Researcher: The target is a bacterial plasmid maintenance system killer protein: MIKNFKDKETERLFKTGISKKLPSHIIKTAIRKLDMLDAAYEIKDLEIPPGNRLERLKGNLKEYYSIRINDQYRIIFKFEQGNAYDVQIIDYHK

The starting binder is a nanobody: EVQLVESGGGLVQAGGSLRLSCVASGIDLATTSAAWYRQPPGNERDWVATIAFVSTYYADSVKGRFTVSRDNAKNTLYLQMNSLEPEDTATYYCWDIINRIWGQGTLVTVSS

A model of the two together, with the target as the first chain:
């Protein structure tokens, strides 16, 4: 279950289905991946489908996981006991 | 082929209640997230409520008065509206968030 967001645009997209700042071509996939994150009971649930490319980040973000939207965008988050925190969509390949 | 058809709108006195329905065809509502929006006369469309797979969200102006729900067996989305006020007067639309499909709308008029 998503408990909070790191940024307002990710929150607006998930709650209302509208974003003016995110690219229109990722919107459907981003919402679908956020829905998967909200429904996840444990981190392993996010290994399916394999296109999620679930991974734990390194360095300053070592407490975070990511799932892939496309080659450029990912959703990053912390995950504990069925809950997701600090959820945000990031441009990971600038 | 995907359609959303709203119904249940009408004229109601302030303090009254209405239940709106949105029947989907060509898609399975159990596989999508859906929202209610409303457009007051002469204004832009405003977000009202969302039902995701496991979570529901409401605009501050309707919290505690409106409830969104769905019946997957009937492929229908509902908006229960209680304690209606004249400011709730609008055309109400349902929206398939994932497939980006709007219904045609149903008019709700709340008189004092």
């Amino acid at each position: 279950m998503i408990k909070n967001f790191k940024d307002k645009e990710t929150e607006r997209l998930f709650k209302t289905g509208i974003s003016k700042k995110l690219p229109s071509h990722i919107i459907k996939t981003a919402i679908r991946k956020l829905d998967m994150l909200d429904a996840a009971y444990e981190i392993k649930d996010l290994e399916i489908p394999p296109g999620n490319r679930l991974e734990r980040l390194k360095g300053n973000l070592k407490e975070y996981y990511s799932i892939r939207i496309n080659d450029q965008y990912r959703i990053i988050f912390k995950f504990e006991q069925g809950n997701a925190y600090d959820v945000q969509i990031i441009d990971y390949h600038k | 082929e995907v359609q959303l058809v709203e119904s249940g709108g009408g004229l109601v006195q302030a303090g009254g209640s209405l239940r709106l329905s949105c029947v989907a065809s060509g898609i399975d509502l159990a596989t999508t997230s859906a929202a209610w929006y409303r457009q007051p006369p002469g204004n832009e469309r405003d977000w009202v409520a969302t039902i995701a797979f496991v979570s529901t969200y409401y605009a501050d102006s309707v919290k505690g008065r409106f409830t969104v729900s769905r019946d997957n067996a009937k492929n229908t989305l509902y908006l229960q509206m209680n304690s209606l006020e004249p400011e709730d007067t609008a055309t109400y639309y349902c929206w398939d968030i994932i497939n980006r499909i709007w219904g045609q709308g149903t008019l709700v008029t709340v008189s004092s």

Where do they meet?

Modeller: The site spans a helical face carrying target Ile31, Asp35, Asp38 and Ala39, and a neighbouring stretch from Phe14 to Ile18. The binder reaches it with all three CDRs and some framework residues, numbered sequentially rather than by an antibody scheme. All structures and binding effects here are predictions, so experiments might disagree. Each variant is compared with the parent sequence, the best design so far.

Researcher: How would you rate F53W/Y57E: helpful, harmful or neutral?

Modeller: Very harmful, by prediction. In the parent sequence, CDR2 Phe53 rests against target Asp35, and binder Tyr57 against target Phe14 and Lys15. The variant has no reliable pose. Extra bulk at 53 or a charge replacing the ring at 57 could be responsible.

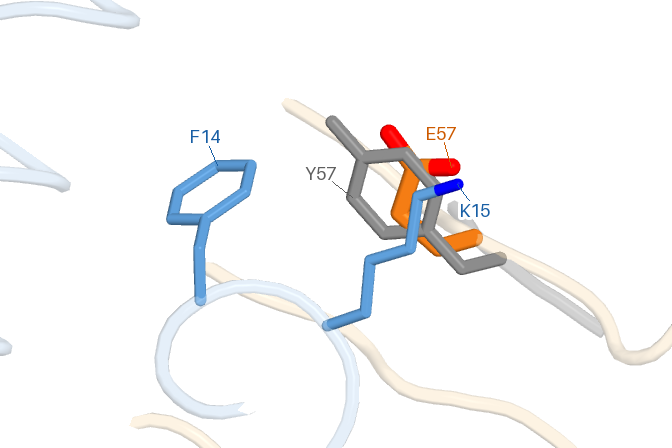
Y57E beside target Phe14 and Lys15, with the old side chain gray, the new one orange and target residues blue. Here and below, any dashes link polar atoms that lie close in one sampled model; the discussion ignores those that don't recur across predictions.

Researcher: Can you help me understand how F53D/S55G affects recognition?

Modeller: Predicted recognition suffers. Binder Phe53 touches target Asp35, and binder Ser55 hydrogen-bonds to target Asp38, but neither replacement keeps a steady contact. New CDR3 contacts with target Thr16 apparently cannot compensate. Adding a carboxylate near two others and removing a hydroxyl are both plausible costs.

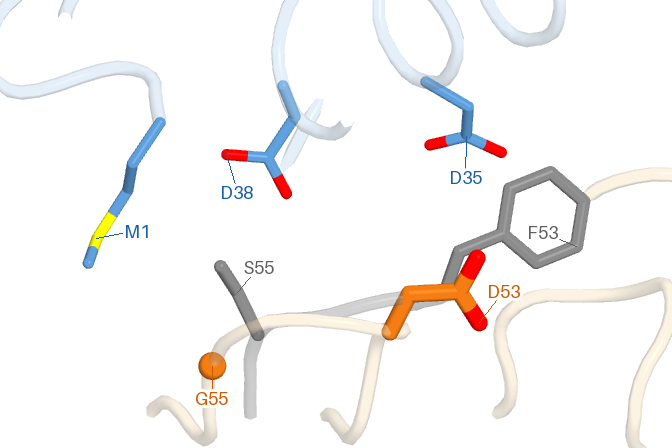
F53D/S55G near target Met1, Asp35 and Asp38.

Researcher: Would W95H compromise the binder's hold?

Modeller: Yes, severely, in the model. CDR3 Trp95 lies against target Gly17 and Ile18, whereas the histidine variant cannot be placed with confidence. The smaller, more polar ring may cover this loop too poorly.

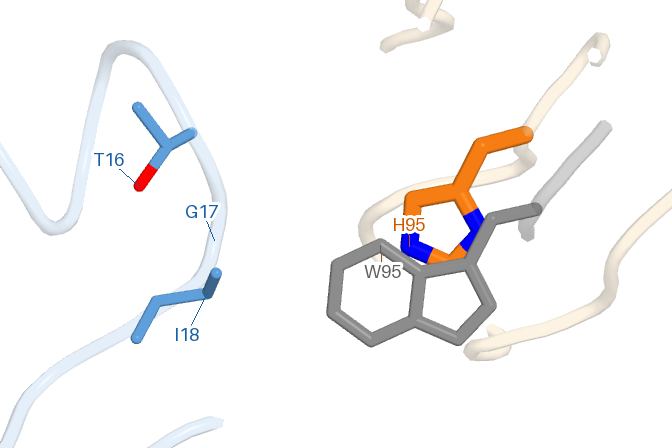
W95H beside target Thr16, Gly17 and Ile18.

Researcher: Does S55K help or hurt?

Modeller: It is predicted to hurt badly. The binder gives up the serine hydroxyl that bonds to target Asp38, and no dependable pose emerges. Lysine might seem a natural partner for aspartate, but its long chain probably does not fit where serine does.

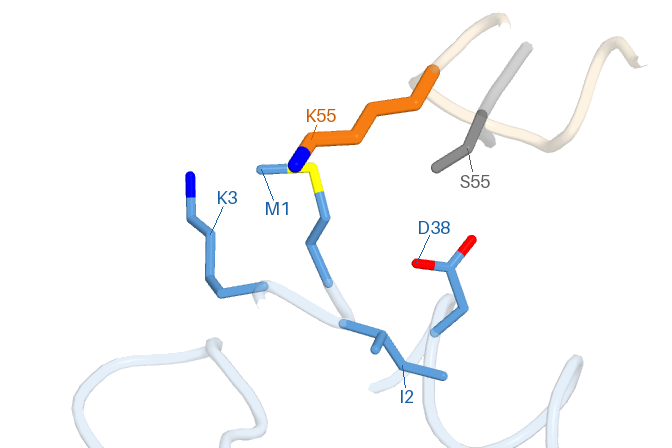
S55K with target Met1, Ile2, Lys3 and Asp38.

Researcher: How do you rate Y57W?

Modeller: It helps predicted binding. Binder Trp57 keeps tyrosine's contacts with target Phe14 and Lys15 and also reaches Ile2 and Phe5, suggesting that the larger ring covers more of a hydrophobic patch. Nearby, binder Ala52 now meets target Phe14, binder Val54 meets target Met1, and the backbone of binder Phe53 hydrogen-bonds to target Asp38. Y57W enters the parent sequence.

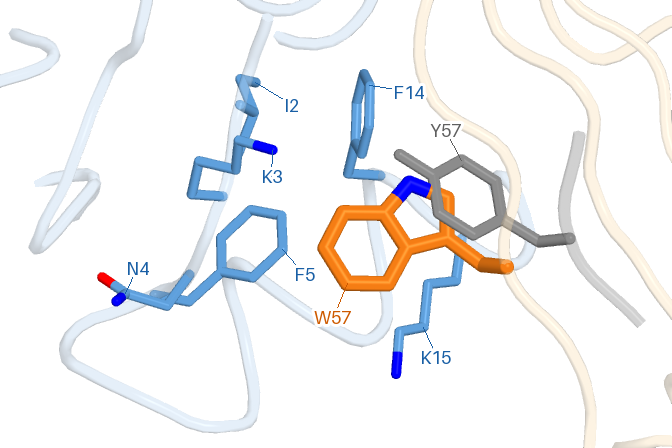
Y57W among target Ile2, Phe5, Phe14 and Lys15.

Researcher: What does I97W do to recognition?

Modeller: Modelled recognition suffers greatly. CDR3 Ile97 contacts target Thr16 and Ile31, spanning both parts of the site. With tryptophan there is no trustworthy pose, perhaps because that space cannot accommodate an indole ring.

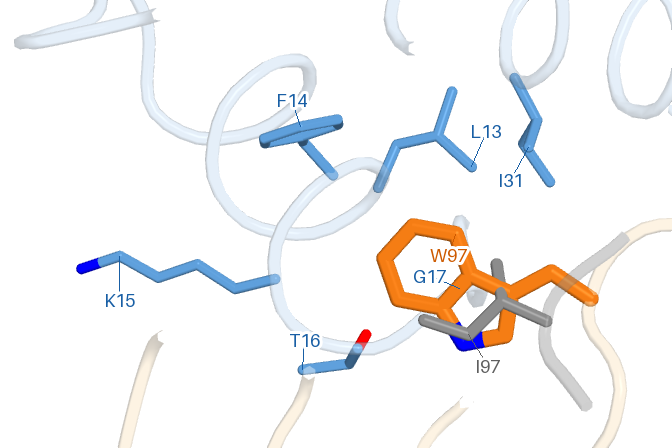
I97W near target Phe14, Thr16, Gly17 and Ile31.

Researcher: Is S33G/A52V likely to compromise the hold?

Modeller: Yes, the expected hold is far weaker. CDR1 Ser33 hydrogen-bonds to target Asp35, and CDR2 Ala52 touches target Phe14; the variant finds no convincing placement. Glycine removes the hydroxyl and valine may crowd the phenyl ring, but their effects cannot be separated.

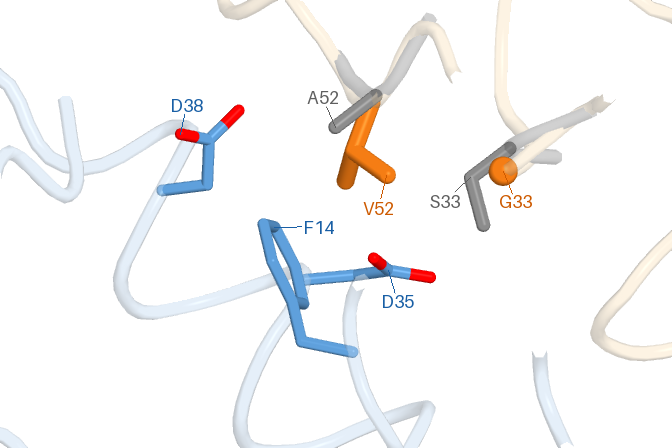
S33G/A52V laid onto the parent sequence's pose, with target Phe14, Asp35 and Asp38.

Researcher: Does I97P/R100F help or hurt?

Modeller: It hurts, according to the prediction. Binder Pro97 touches target Gly17 instead of Thr16 and Ile31. Binder Phe100 loses arginine's hydrogen bond to the target Gly17 backbone, which a phenyl ring cannot make, and has no stable contact. Binder Phe53 also loses its packing against target Asp35, and binder Trp95 its bond to the target Thr16 backbone. Either substitution could be responsible.

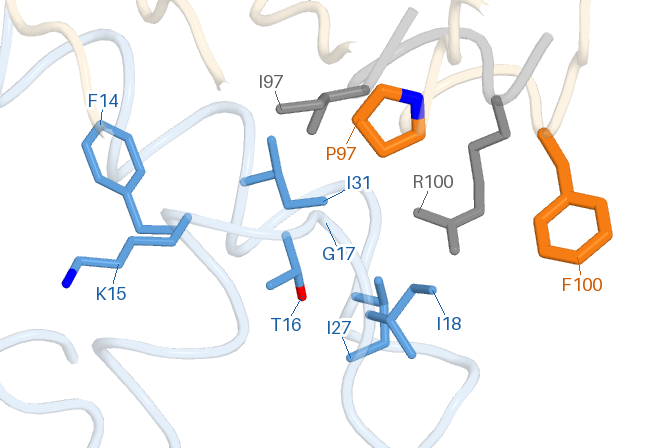
I97P/R100F with target Thr16, Gly17, Ile18 and Ile31.

Researcher: Is W57L helpful, harmful or neutral?

Modeller: Harmful, in the model. Binder Leu57 still touches target Phe14 and Lys15 but no longer reaches Ile2 or Phe5. The backbone bond from binder Phe53 to target Asp38 goes too, as does the contact of binder Ile97 with target Thr16. Hydrophobicity without the ring's breadth seems insufficient.

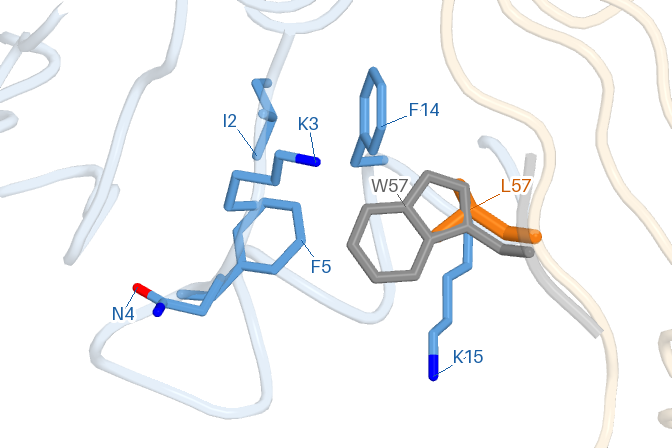
W57L among target Ile2, Phe5, Phe14 and Lys15.

Researcher: I wonder how S55L affects recognition.

Modeller: Predicted recognition falls sharply. Binder Ser55 bonds to target Asp38 through both side chain and backbone, while leucine leaves the pose uncertain. Like lysine, it is larger and lacks a hydroxyl, which suggests a tight polar niche.

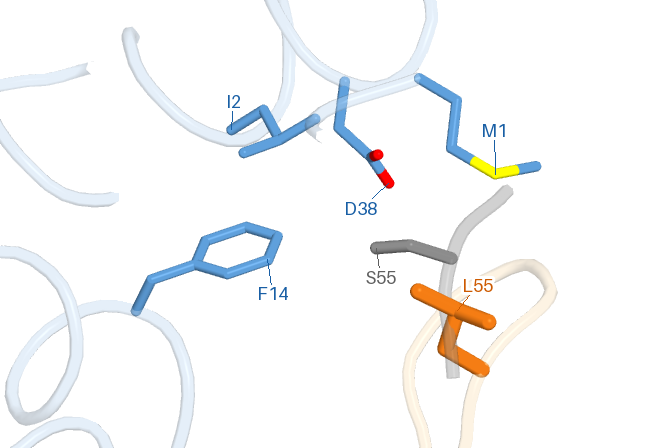
S55L near target Met1, Ile2, Phe14 and Asp38.

Researcher: Would W57D compromise the hold?

Modeller: Yes, the computed loss is large. Binder Trp57 covers target Ile2, Phe5, Phe14 and Lys15; aspartate yields no reliable arrangement. A short, charged side chain probably suits this mostly nonpolar patch poorly, despite the nearby lysine.

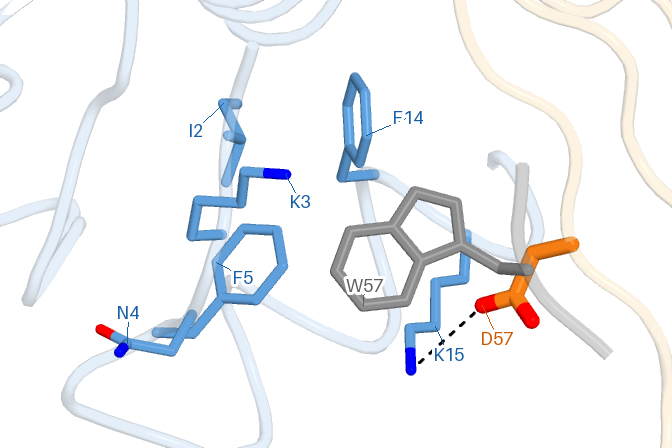
W57D beside target Ile2, Phe5, Phe14 and Lys15.

Researcher: Does I98L help or hurt?

Modeller: It is predicted to help. In the parent sequence, CDR3 Ile98 touches target Lys28, whereas leucine also reaches Ile31 and Arg32. Moving the branch one carbon outward may let it lie better along the helix. Binder Tyr37 gains contact with target Ile18, while binder Ile97 loses target Thr16. I98L joins Y57W in the parent sequence.

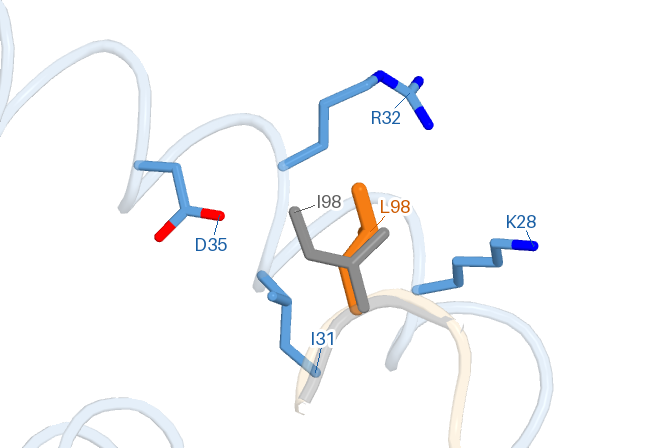
I98L beside target Lys28, Ile31, Arg32 and Asp35.

Researcher: What is your rating of W57R?

Modeller: It hurts predicted binding greatly. The binder adopts a different pose, with Arg57 against target Tyr41 instead of the patch around Ile2, Phe5, Phe14 and Lys15. Arginine is long, but its charged tip seems a poor substitute for an aromatic face.

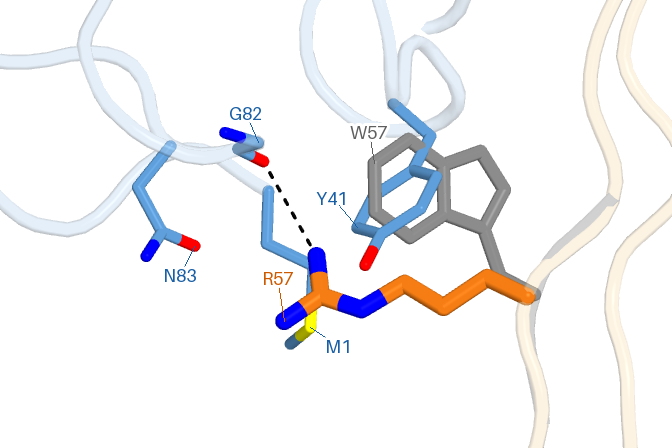
W57R with the earlier binder laid onto the variant's pose, near target Met1, Tyr41, Gly82 and Asn83.

Researcher: How does F53L/R100K affect recognition?

Modeller: Predicted recognition improves. Binder Leu53 keeps phenylalanine's packing against target Asp35 and Ala39 and its backbone bond to Asp38. Binder Lys100, like arginine, bonds to the target Gly17 backbone. Binder Ile97 regains target Thr16, but framework Tyr37 loses target Thr16 and Ile18, and framework Trp47 loses a bond to the target Lys15 backbone. These contacts do not clearly explain the gain, and neither substitution can be credited alone. Both enter the parent sequence.

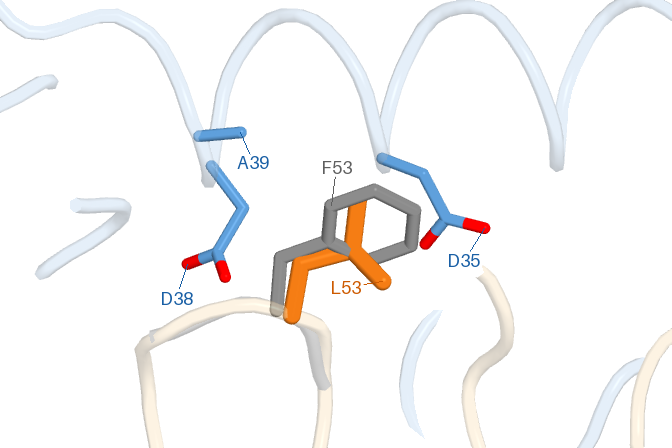
F53L beside target Asp35, Asp38 and Ala39.

Researcher: Would I97N/L98D compromise the hold?

Modeller: Yes, it is expected to weaken drastically. Binder Ile97 and Leu98 together cover target Thr16, Lys28, Ile31 and Arg32, and the variant has no credible pose. Although aspartate could pair with the basic residues, nonpolar packing appears to matter more here.

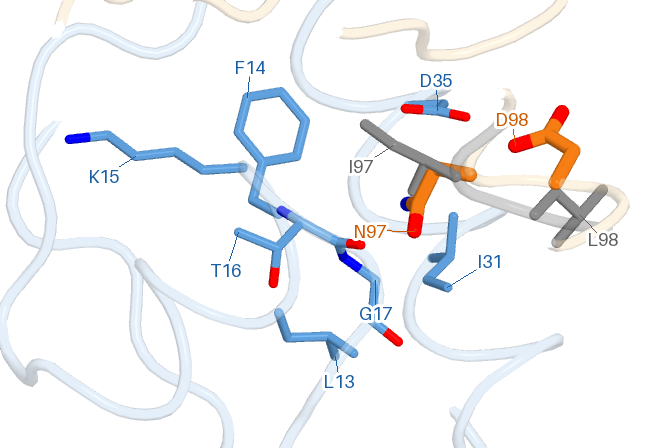
I97N/L98D laid onto the parent sequence's pose, with target Thr16, Gly17, Ile31 and Asp35.

Researcher: Does L53G/S55N help or hurt?

Modeller: It hurts badly in the prediction. Binder Leu53 rests on target Asp35 and Ala39, binder Ser55 touches target Met1, and both bond to target Asp38. The variant cannot be placed reliably. Glycine removes packing and may loosen the loop, while asparagine, though polar, may be too large.

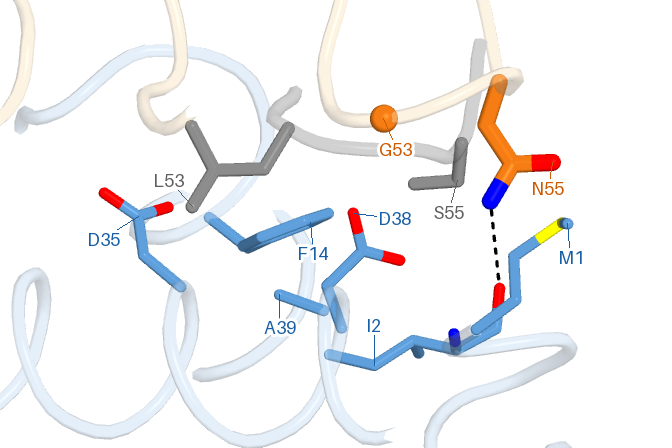
L53G/S55N near target Met1, Asp35, Asp38 and Ala39.

Researcher: Which design is best overall?

Modeller: The one carrying F53L/Y57W/I98L/R100K, with a confidently modelled interface and far better predicted binding than the start: EVQLVESGGGLVQAGGSLRLSCVASGIDLATTSAAWYRQPPGNERDWVATIALVSTWYADSVKGRFTVSRDNAKNTLYLQMNSLEPEDTATYYCWDILNKIWGQGTLVTVSS

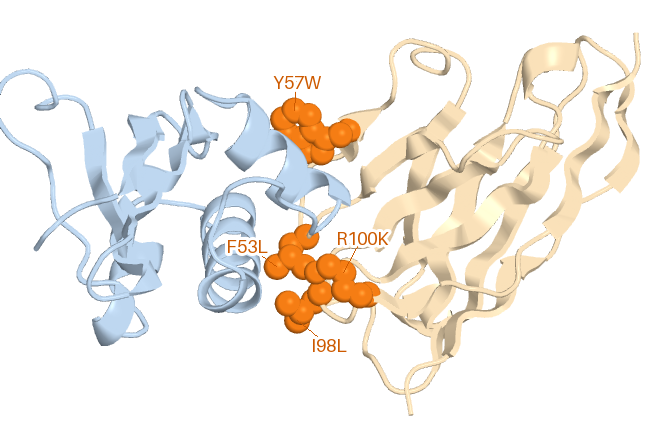
The whole final complex, with the target pale blue, the binder pale orange and side chains that differ from the start as orange spheres.

Researcher: What does this target want from a binder?

Modeller: In CDR2, the predictions favor a broad aromatic side chain at 57, with tryptophan covering target Ile2, Lys3, Phe5, Phe14 and Lys15. They favor a small hydroxyl at 55, which joins the backbone of binder residues 53 to 55 in bonding to target Asp38. In CDR3, they favor tryptophan at 95, isoleucine at 97 and leucine at 98, the latter two against target Ile31.

Evidence elsewhere comes only from paired substitutions, but it supports binder Ser33 facing target Asp35, a small residue at 52, a hydrophobic one at 53, and a basic hydrogen-bond donor at 100 for the target Gly17 backbone. The predictions argue against charge or a smaller side chain at 57, histidine at 95, extra bulk at 55 or 97, and making 97 and 98 polar together. Close fit appears to count for more than placing an opposite charge nearby.